# Swapping nanobody side chains against archaeal TusB

The target was TusB, a sulfurtransferase complex subunit from a Candidatus Bathyarchaeota archaeon.

Target sequence: MLIILSKSPFVGDYASIFDMALRAVQKGEKVGVLHIHDSCTALTSDEYSKKLVDAGLNVYALKADCEARGLLKKIKKEVKIVDYQDWVKLVMDEYDRIVSWT

Starting nanobody: QVQLQESGGGLVQTGGSLRLSCKASGRDVSRLIVAWSRQAPGKQREFVASIMLSTGSPYYSGSVKGRFTVSRDNAKETVYLQMNDLKPEDSAVYYCAAFYDDGSSSSGEDLRYWGRGTQVTVSS

Predicted starting complex, target first:
Amino acid sequence: MLIILSKSPFVGDYASIFDMALRAVQKGEKVGVLHIHDSCTALTSDEYSKKLVDAGLNVYALKADCEARGLLKKIKKEVKIVDYQDWVKLVMDEYDRIVSWT
Amino acid sequence: QVQLQESGGGLVQTGGSLRLSCKASGRDVSRLIVAWSRQAPGKQREFVASIMLSTGSPYYSGSVKGRFTVSRDNAKETVYLQMNDLKPEDSAVYYCAAFYDDGSSSSGEDLRYWGRGTQVTVSS
Repeated sequence: MLIILSKSPFVGDYASIFDMALRAVQKGEKVGVLHIHDSCTALTSDEYSKKLVDAGLNVYALKADCEARGLLKKIKKEVKIVDYQDWVKLVMDEYDRIVSWT
Repeated sequence: QVQLQESGGGLVQTGGSLRLSCKASGRDVSRLIVAWSRQAPGKQREFVASIMLSTGSPYYSGSVKGRFTVSRDNAKETVYLQMNDLKPEDSAVYYCAAFYDDGSSSSGEDLRYWGRGTQVTVSS
């Protein structure tokens, strides 16, 4: 399951998204979270990024949205920075289902 | 909502050529990324090629690079897959898929819109 997250997790009800992701991981499903738009700002937090990685999630951020916000140098090394070609590969090739959370 | 309809599949000999079409209809079609995937019997679906409709930027899997070309006709709201130098291993059902380049979706279960598929059969 690939979750496309656009809103900052700090301003919304994030618990439902994380609970869904954890249940999928517990069933042995490959789970990733792709951060686009304002959600990229959360990836400058060690606590947030580590929480996702420790839960067994693949953590991605769209390069263009990070660049537009001046975040590239502040994003943690565990986060996979992806361009549009990488995005297409994630959506079409690497995950069985794609869920948008906007 | 987006609707996708593939056409142009058929039987062709090894070394031959075929062109697939994907007509996209719905809201904001110019913001779509349109992708071709294929699935042979008993195999996993695999990515073939994609094009971003706003820029015309193509992307290809390694297995088809140099043989296949993806293109667009925005006036007809149609994406093409030109398949050259076809091989028996290219035989599959070819699916057109699309998603918005900003990650937006009206679906709760999947970002992607899918066509019904078109069969391509390459004979020896």

The site joined a target helix, running from Y84 to D93, with a strand from R97 to W101. The nanobody met the helix with all three CDRs and some framework, while CDR3 also reached the strand. Numbering is sequential along each chain, and swaps always refer to the nanobody. All structures and binding effects here are model predictions, not experimental findings.

## Y59→L + R112→K

Y59 in CDR2 rested against target Q85. R112 in CDR3 hydrogen-bonded to the target backbone at V91 and D96 and lay against V91, M92 and I98.

Predicted affinity fell. L59 added target V88 and K89, but K112 held only V91. Lysine probably could not bridge two backbone sites as arginine's broad guanidinium had.

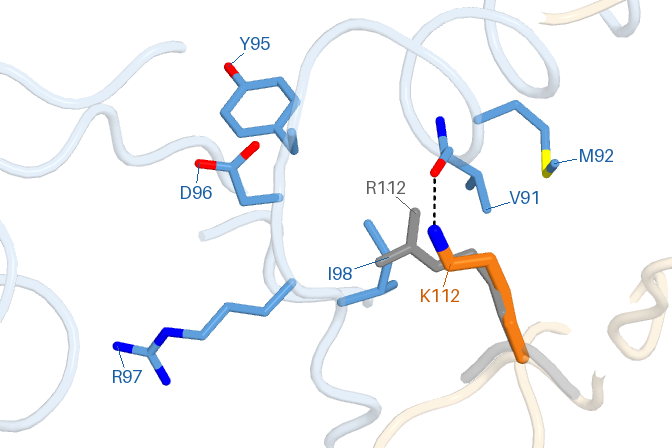
R112→K near target V91, D96 and I98, with the old side chain gray, the new one orange and target residues blue. Here and below, any dashes link polar atoms that lie close in one sampled model; the text counts only contacts that most of the models share.

## F99→Y + Y100→G

In CDR3, F99 sat among target W87, V88, V91 and M92, while Y100 grazed W87.

The pair was expected to hurt badly, and no reliable pose emerged. A hydroxyl may have suited that greasy patch poorly, or glycine may have loosened the loop.

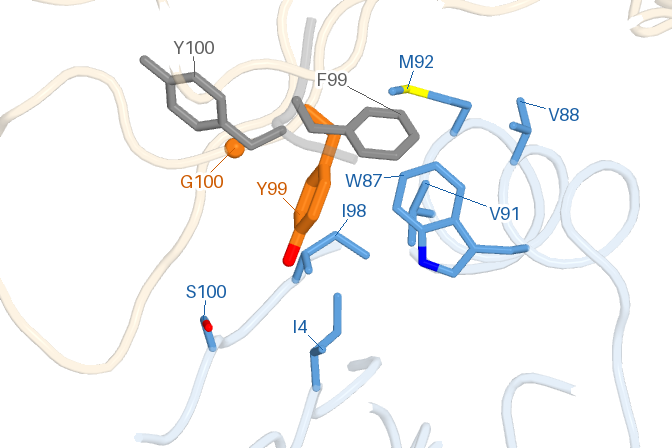
F99→Y + Y100→G near target W87, V88, V91 and M92.

## Y59→F + Y100→R + G108→N + D110→N

Y59 leaned on target Q85. The three CDR3 residues made faint contacts: Y100 with target W87, G108 with V99, and D110 with D96 through I98.

The set was computed to be unfavorable. F59 added target Y84 and R100 still grazed W87, but neither asparagine held a steady contact. Despite gains elsewhere, nanobody L111 lost its backbone bond to target I98, suggesting weaker pairing with the strand.

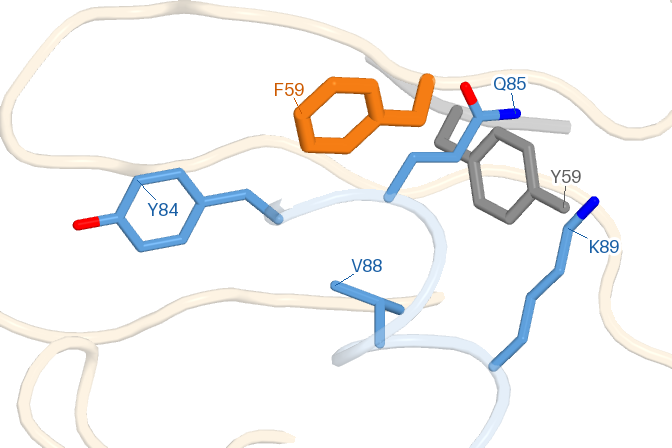
Y59→F near target Y84 and Q85.

## G108→I + D110→Y

Both small CDR3 residues skimmed the target strand, G108 at V99 and D110 around R97.

Predicted affinity fell sharply, and the complex could not be placed with confidence. Two bulky groups may have disturbed the loop's approach to the strand.

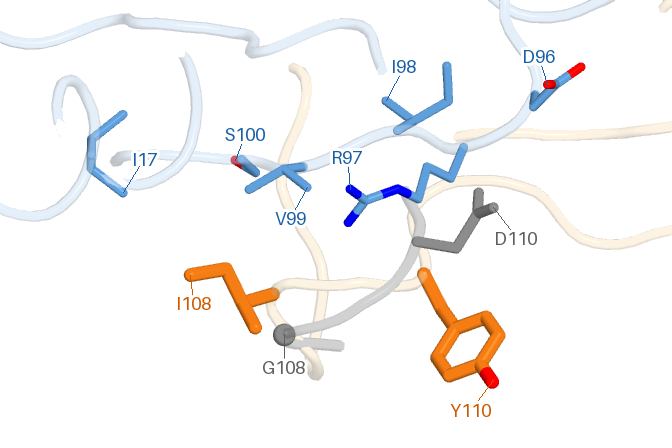
G108→I + D110→Y beside target D96 through S100.

## S105→G + D110→E

S105 in CDR3 brushed target S100, and D110 lay loosely beside D96 through I98.

These swaps were expected to help, and the design became the running best. E110 rested on target I98 and hydrogen-bonded to its backbone, while G105 brushed S100 and T102. Nanobody S107 and G108 gained bonds to the target backbone at T102 and S100, respectively. Glutamate's reach and glycine's flexibility may together have seated the loop better.

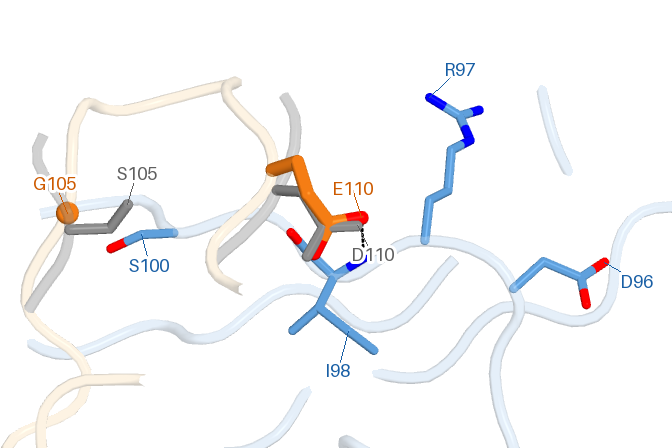
S105→G + D110→E near target I98 and S100.

## S50→T + F99→Y

S50 in CDR2 just reached target V88, and F99 covered W87, V88, V91 and M92.

The combination was computed to be strongly unfavorable. T50 settled against V88, but Y99 exchanged V88 and M92 for I98. Nanobody D102 and G103 lost their bonds to target H37 and S100. Tyrosine had now appeared in two large predicted losses, which cast suspicion on its hydroxyl, though it was never tried alone.

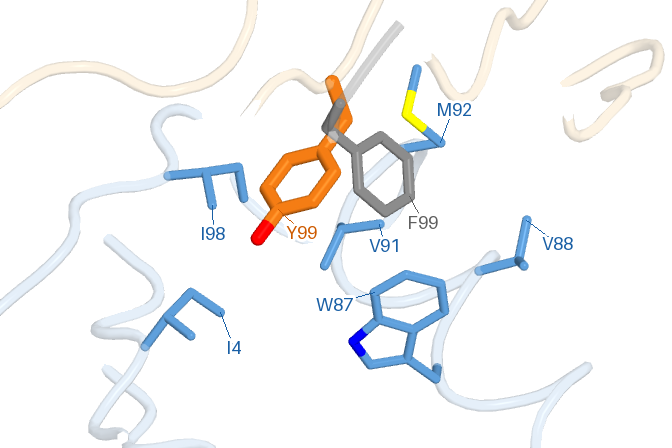
F99→Y among target W87, V88, V91, M92 and I98.

## G103→V + G108→E

Both CDR3 glycines used their backbones to hydrogen-bond with target S100.

Predicted affinity dropped steeply, with no dependable pose. Glycine allows close approaches and unusual backbone angles, and at least one of these positions probably relied on that.

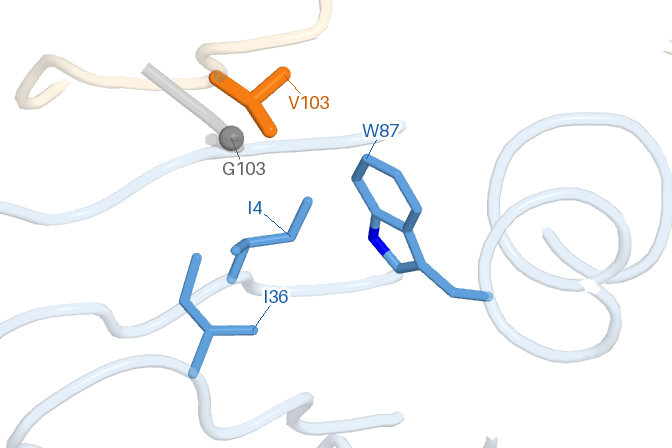
G103→V near target I4, I36 and W87.

## F99→N + E110→W

F99 covered the target helix's hydrophobic face, and E110 held the backbone of target I98.

The swaps were expected to hurt severely, and the pose was uncertain. Asparagine offered little nonpolar surface and tryptophan had no carboxylate, so two anchors may have gone at once.

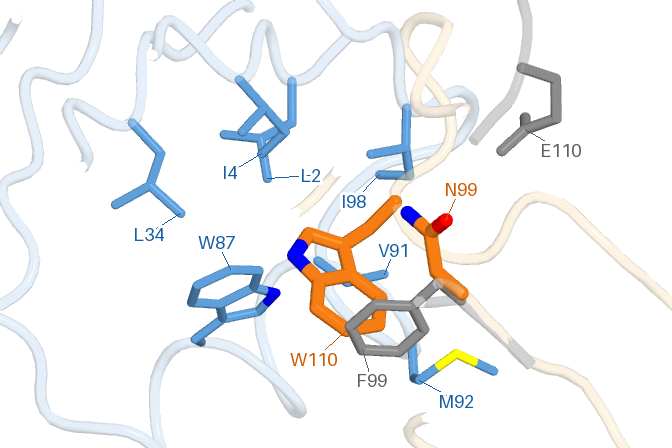
F99→N + E110→W, overlaid on the earlier pose near target W87, V91, M92 and I98.

## D101→E + G105→S + S107→P + E110→D

Within CDR3, D101 grazed target W87, and G105 grazed S100 and T102. S107 lay on target W101 and bonded to T102, while E110 bonded to I98.

Predicted affinity was essentially unchanged, so the running best stayed. D110 kept the I98 bond, showing that the shorter acid could reach too. The other three new residues made only light contacts. Nanobody G108 lost its S100 bond while L111 gained target V91, perhaps an even trade.

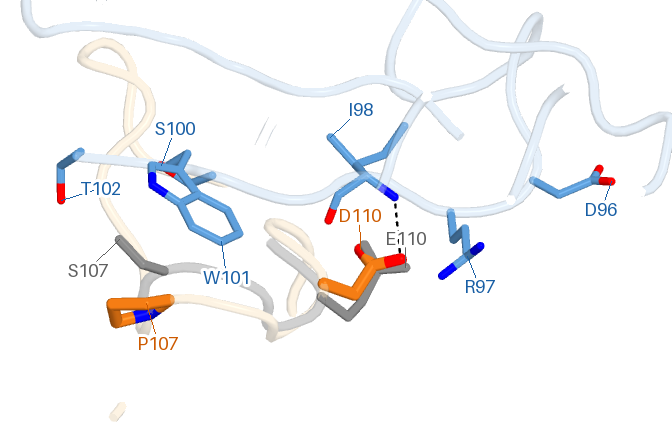
S107→P + E110→D along target D96 through T102.

## F99→W + D101→E

F99 contacted target W87, V88, V91 and M92, with D101 at the fringe of W87.

Predicted affinity rose, making this the running best. W99 met the same four residues, E101 stayed peripheral, and nanobody S50 settled against target V88. The larger indole plausibly covered the patch more fully, although the two swaps were not separated.

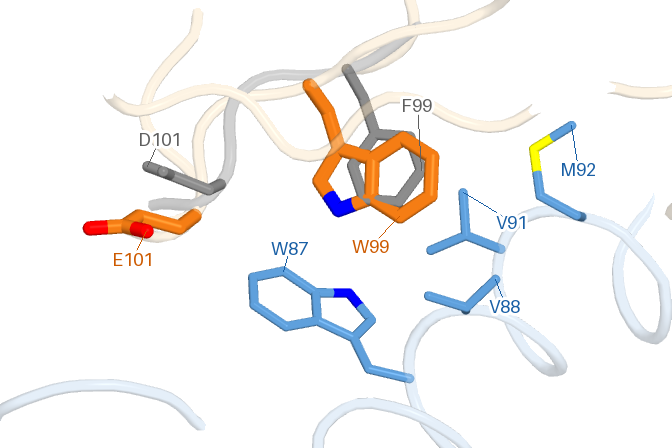
F99→W + D101→E by target W87, V88, V91 and M92.

## S50→K + Y59→T + A97→V + G103→S

S50 touched target V88. Y59 by now spanned Q85, V88 and K89 and hydrogen-bonded to K89. In CDR3, A97 met target M92 and G103 bonded to S100.

Together these were computed to be highly unfavorable. K50 and V97 kept their partners, but T59 only grazed Q85 and S103 lacked the S100 bond. Nanobody M52 and W99 came off target Y84 and W87, suggesting that the disruption spread across the helix.

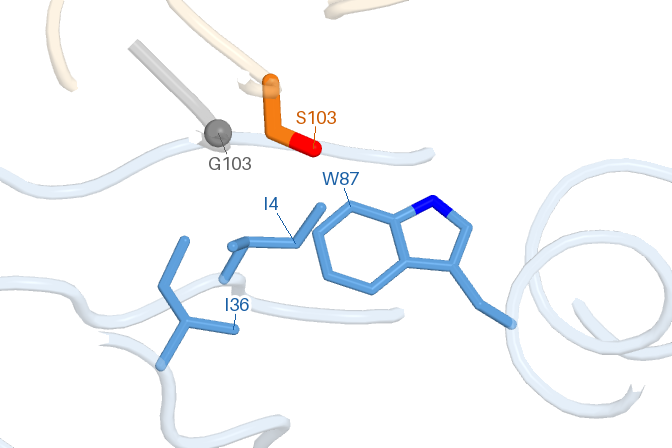
G103→S near target I4, I36 and W87.

## E101→Q + G108→L + L111→Y + R112→L

E101 skimmed target W87. G108 and L111 paired with the target backbone at S100 and I98, and R112 bonded to V91 and D96.

Predicted affinity fell a long way. Q101 stayed peripheral, L108 reached target M20 and W101, and Y111 added I4 and S100. However, L112 touched only V91, and nanobody S107 and E109 lost bonds to T102 and S100. The added packing apparently could not replace those hydrogen bonds.

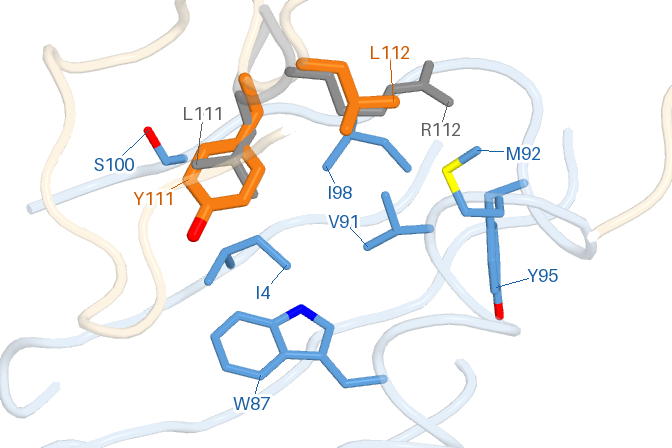
L111→Y + R112→L near target I4, V91, I98 and S100.

## M52→R + S104→R + S107→P + L111→V

M52 in CDR2 lay against target Y84. In CDR3, S104 brushed target S100, S107 bonded to T102, and L111 paired with I98.

The set was computed to be favorable and became the running best. R52 added a hydrogen bond to Y84, P107 rested on target W101, and R104 made only light contact. V111 kept its backbone bond and covered I98 through S100. Valine's preference for strands and proline's rigidity may have helped offset lost bonds to target H37, D93 and S100.

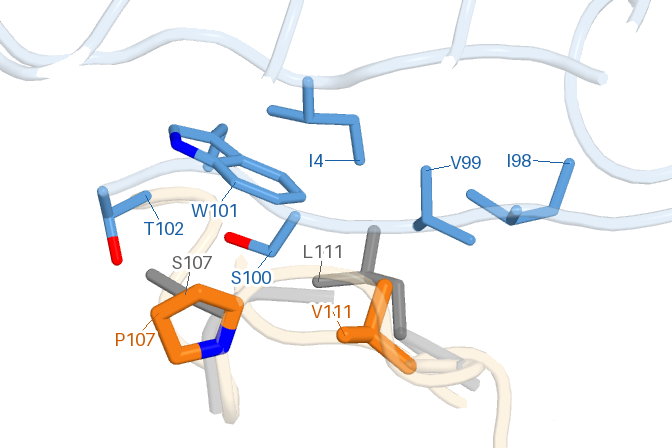
S107→P + L111→V along target I98 through T102.

## G105→N + G108→L

G105 sat lightly by target S100 and T102, and G108 paired with the S100 backbone.

This pair was expected to hurt. L108 kept its bond and again reached target M20 and W101. N105 gained a backbone bond to S100 while nanobody G103 lost one, so the loop may have rearranged at some cost.

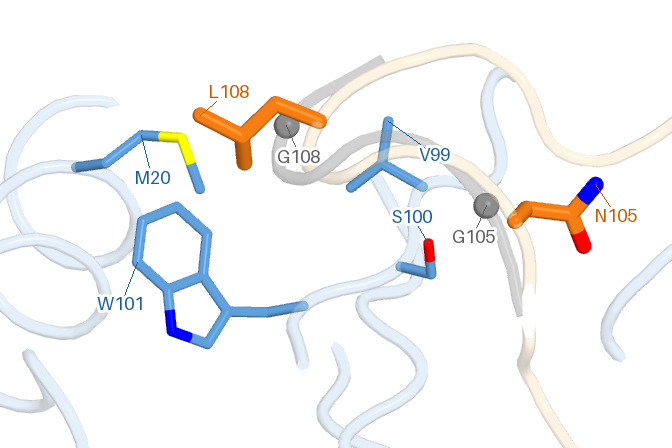
G105→N + G108→L near target M20, S100 and W101.

## D102→Y + E109→W

These CDR3 acids made only glancing contacts, D102 with target S6, I36 and H37, and E109 with I98 through S100.

Predicted affinity declined. Both aromatics grazed the same residues as before, leaving the drop unexplained by the contacts.

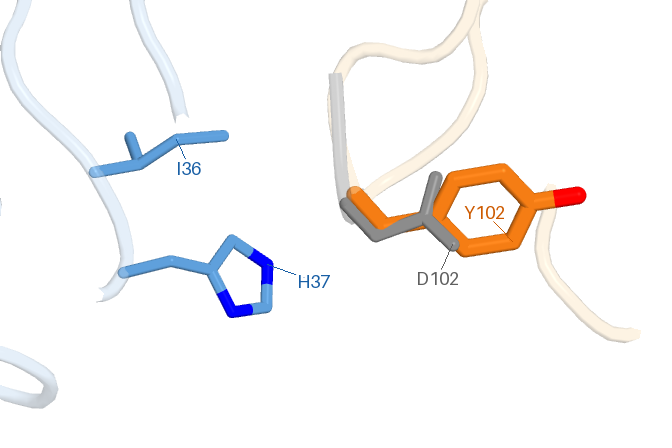
D102→Y beside target I36 and H37.

## P107→T + G108→T

P107 rested on target W101, and G108 bonded to the S100 backbone.

The swaps were computed to be roughly neutral and were not kept. T108 had no steady contact, but T107 touched target M20 and W101, and both it and nanobody S106 bonded to S100. The neighbors seem to have taken over the glycine's role.

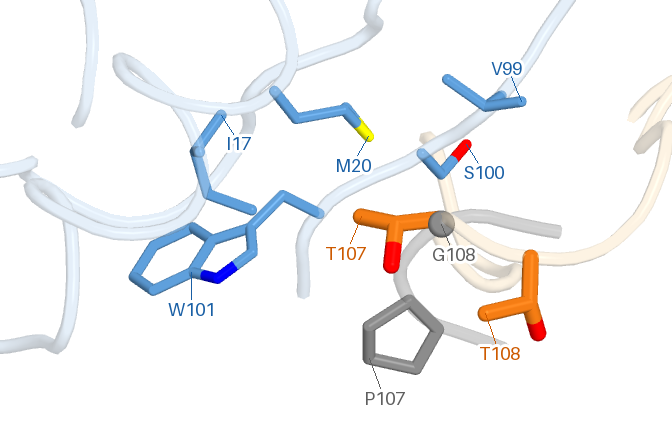
P107→T + G108→T near target M20, S100 and W101.

## A35→E + Y59→F

A35 in CDR1 sat against target M92. Y59 spanned Q85, V88 and K89, with a hydrogen bond to K89.

Predicted affinity plunged. F59 lost that bond and the V88 contact. E35 still touched M92, but nanobody A97, W99 and W114 all came away from it. A larger, charged side chain probably disrupted this hydrophobic cluster.

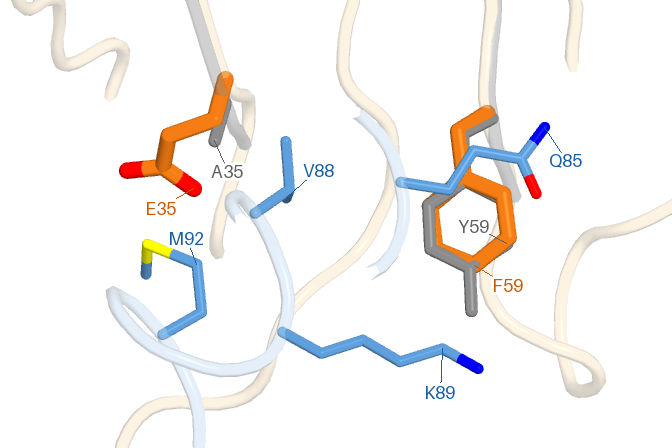
A35→E + Y59→F near target Q85, V88, K89 and M92.

## What this target wants

The overall best design carried S105→G + D110→E, then F99→W + D101→E, then M52→R + S104→R + S107→P + L111→V. Its predicted affinity was far above the start's, and its modelled interface was confident.

Final nanobody: QVQLQESGGGLVQTGGSLRLSCKASGRDVSRLIVAWSRQAPGKQREFVASIRLSTGSPYYSGSVKGRFTVSRDNAKETVYLQMNDLKPEDSAVYYCAAWYEDGRGSPGEEVRYWGRGTQVTVSS

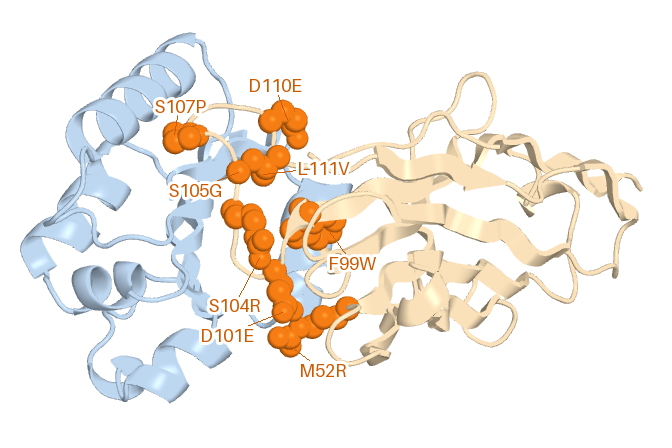
The final complex, with the target pale blue, the nanobody pale orange and side chains that differ from the start as orange spheres.

On the helix, the predictions favored a large hydrophobic aromatic, nanobody W99, over target W87, V88, V91 and M92. Small A35 and A97 joined F47 and W114 around M92. At the edges, side chains that both packed and hydrogen-bonded fared well: nanobody R52 at target Y84, Y59 at K89, and R112 at the V91 and D96 backbone.

Along the strand, they favored backbone hydrogen bonds, with nanobody G103 and G108 at target S100 and a compact V111 at I98. An acid at 110 bonded to I98 as well, and P107 covered target W101. Threonine at 108 was tolerated alongside T107.

Most swaps came in groups, so individual blame remains uncertain. Still, the predictions argued against tyrosine or asparagine at nanobody position 99, charge at 35, replacing Y59, G103 or R112, and bulky side chains at 108 through 110.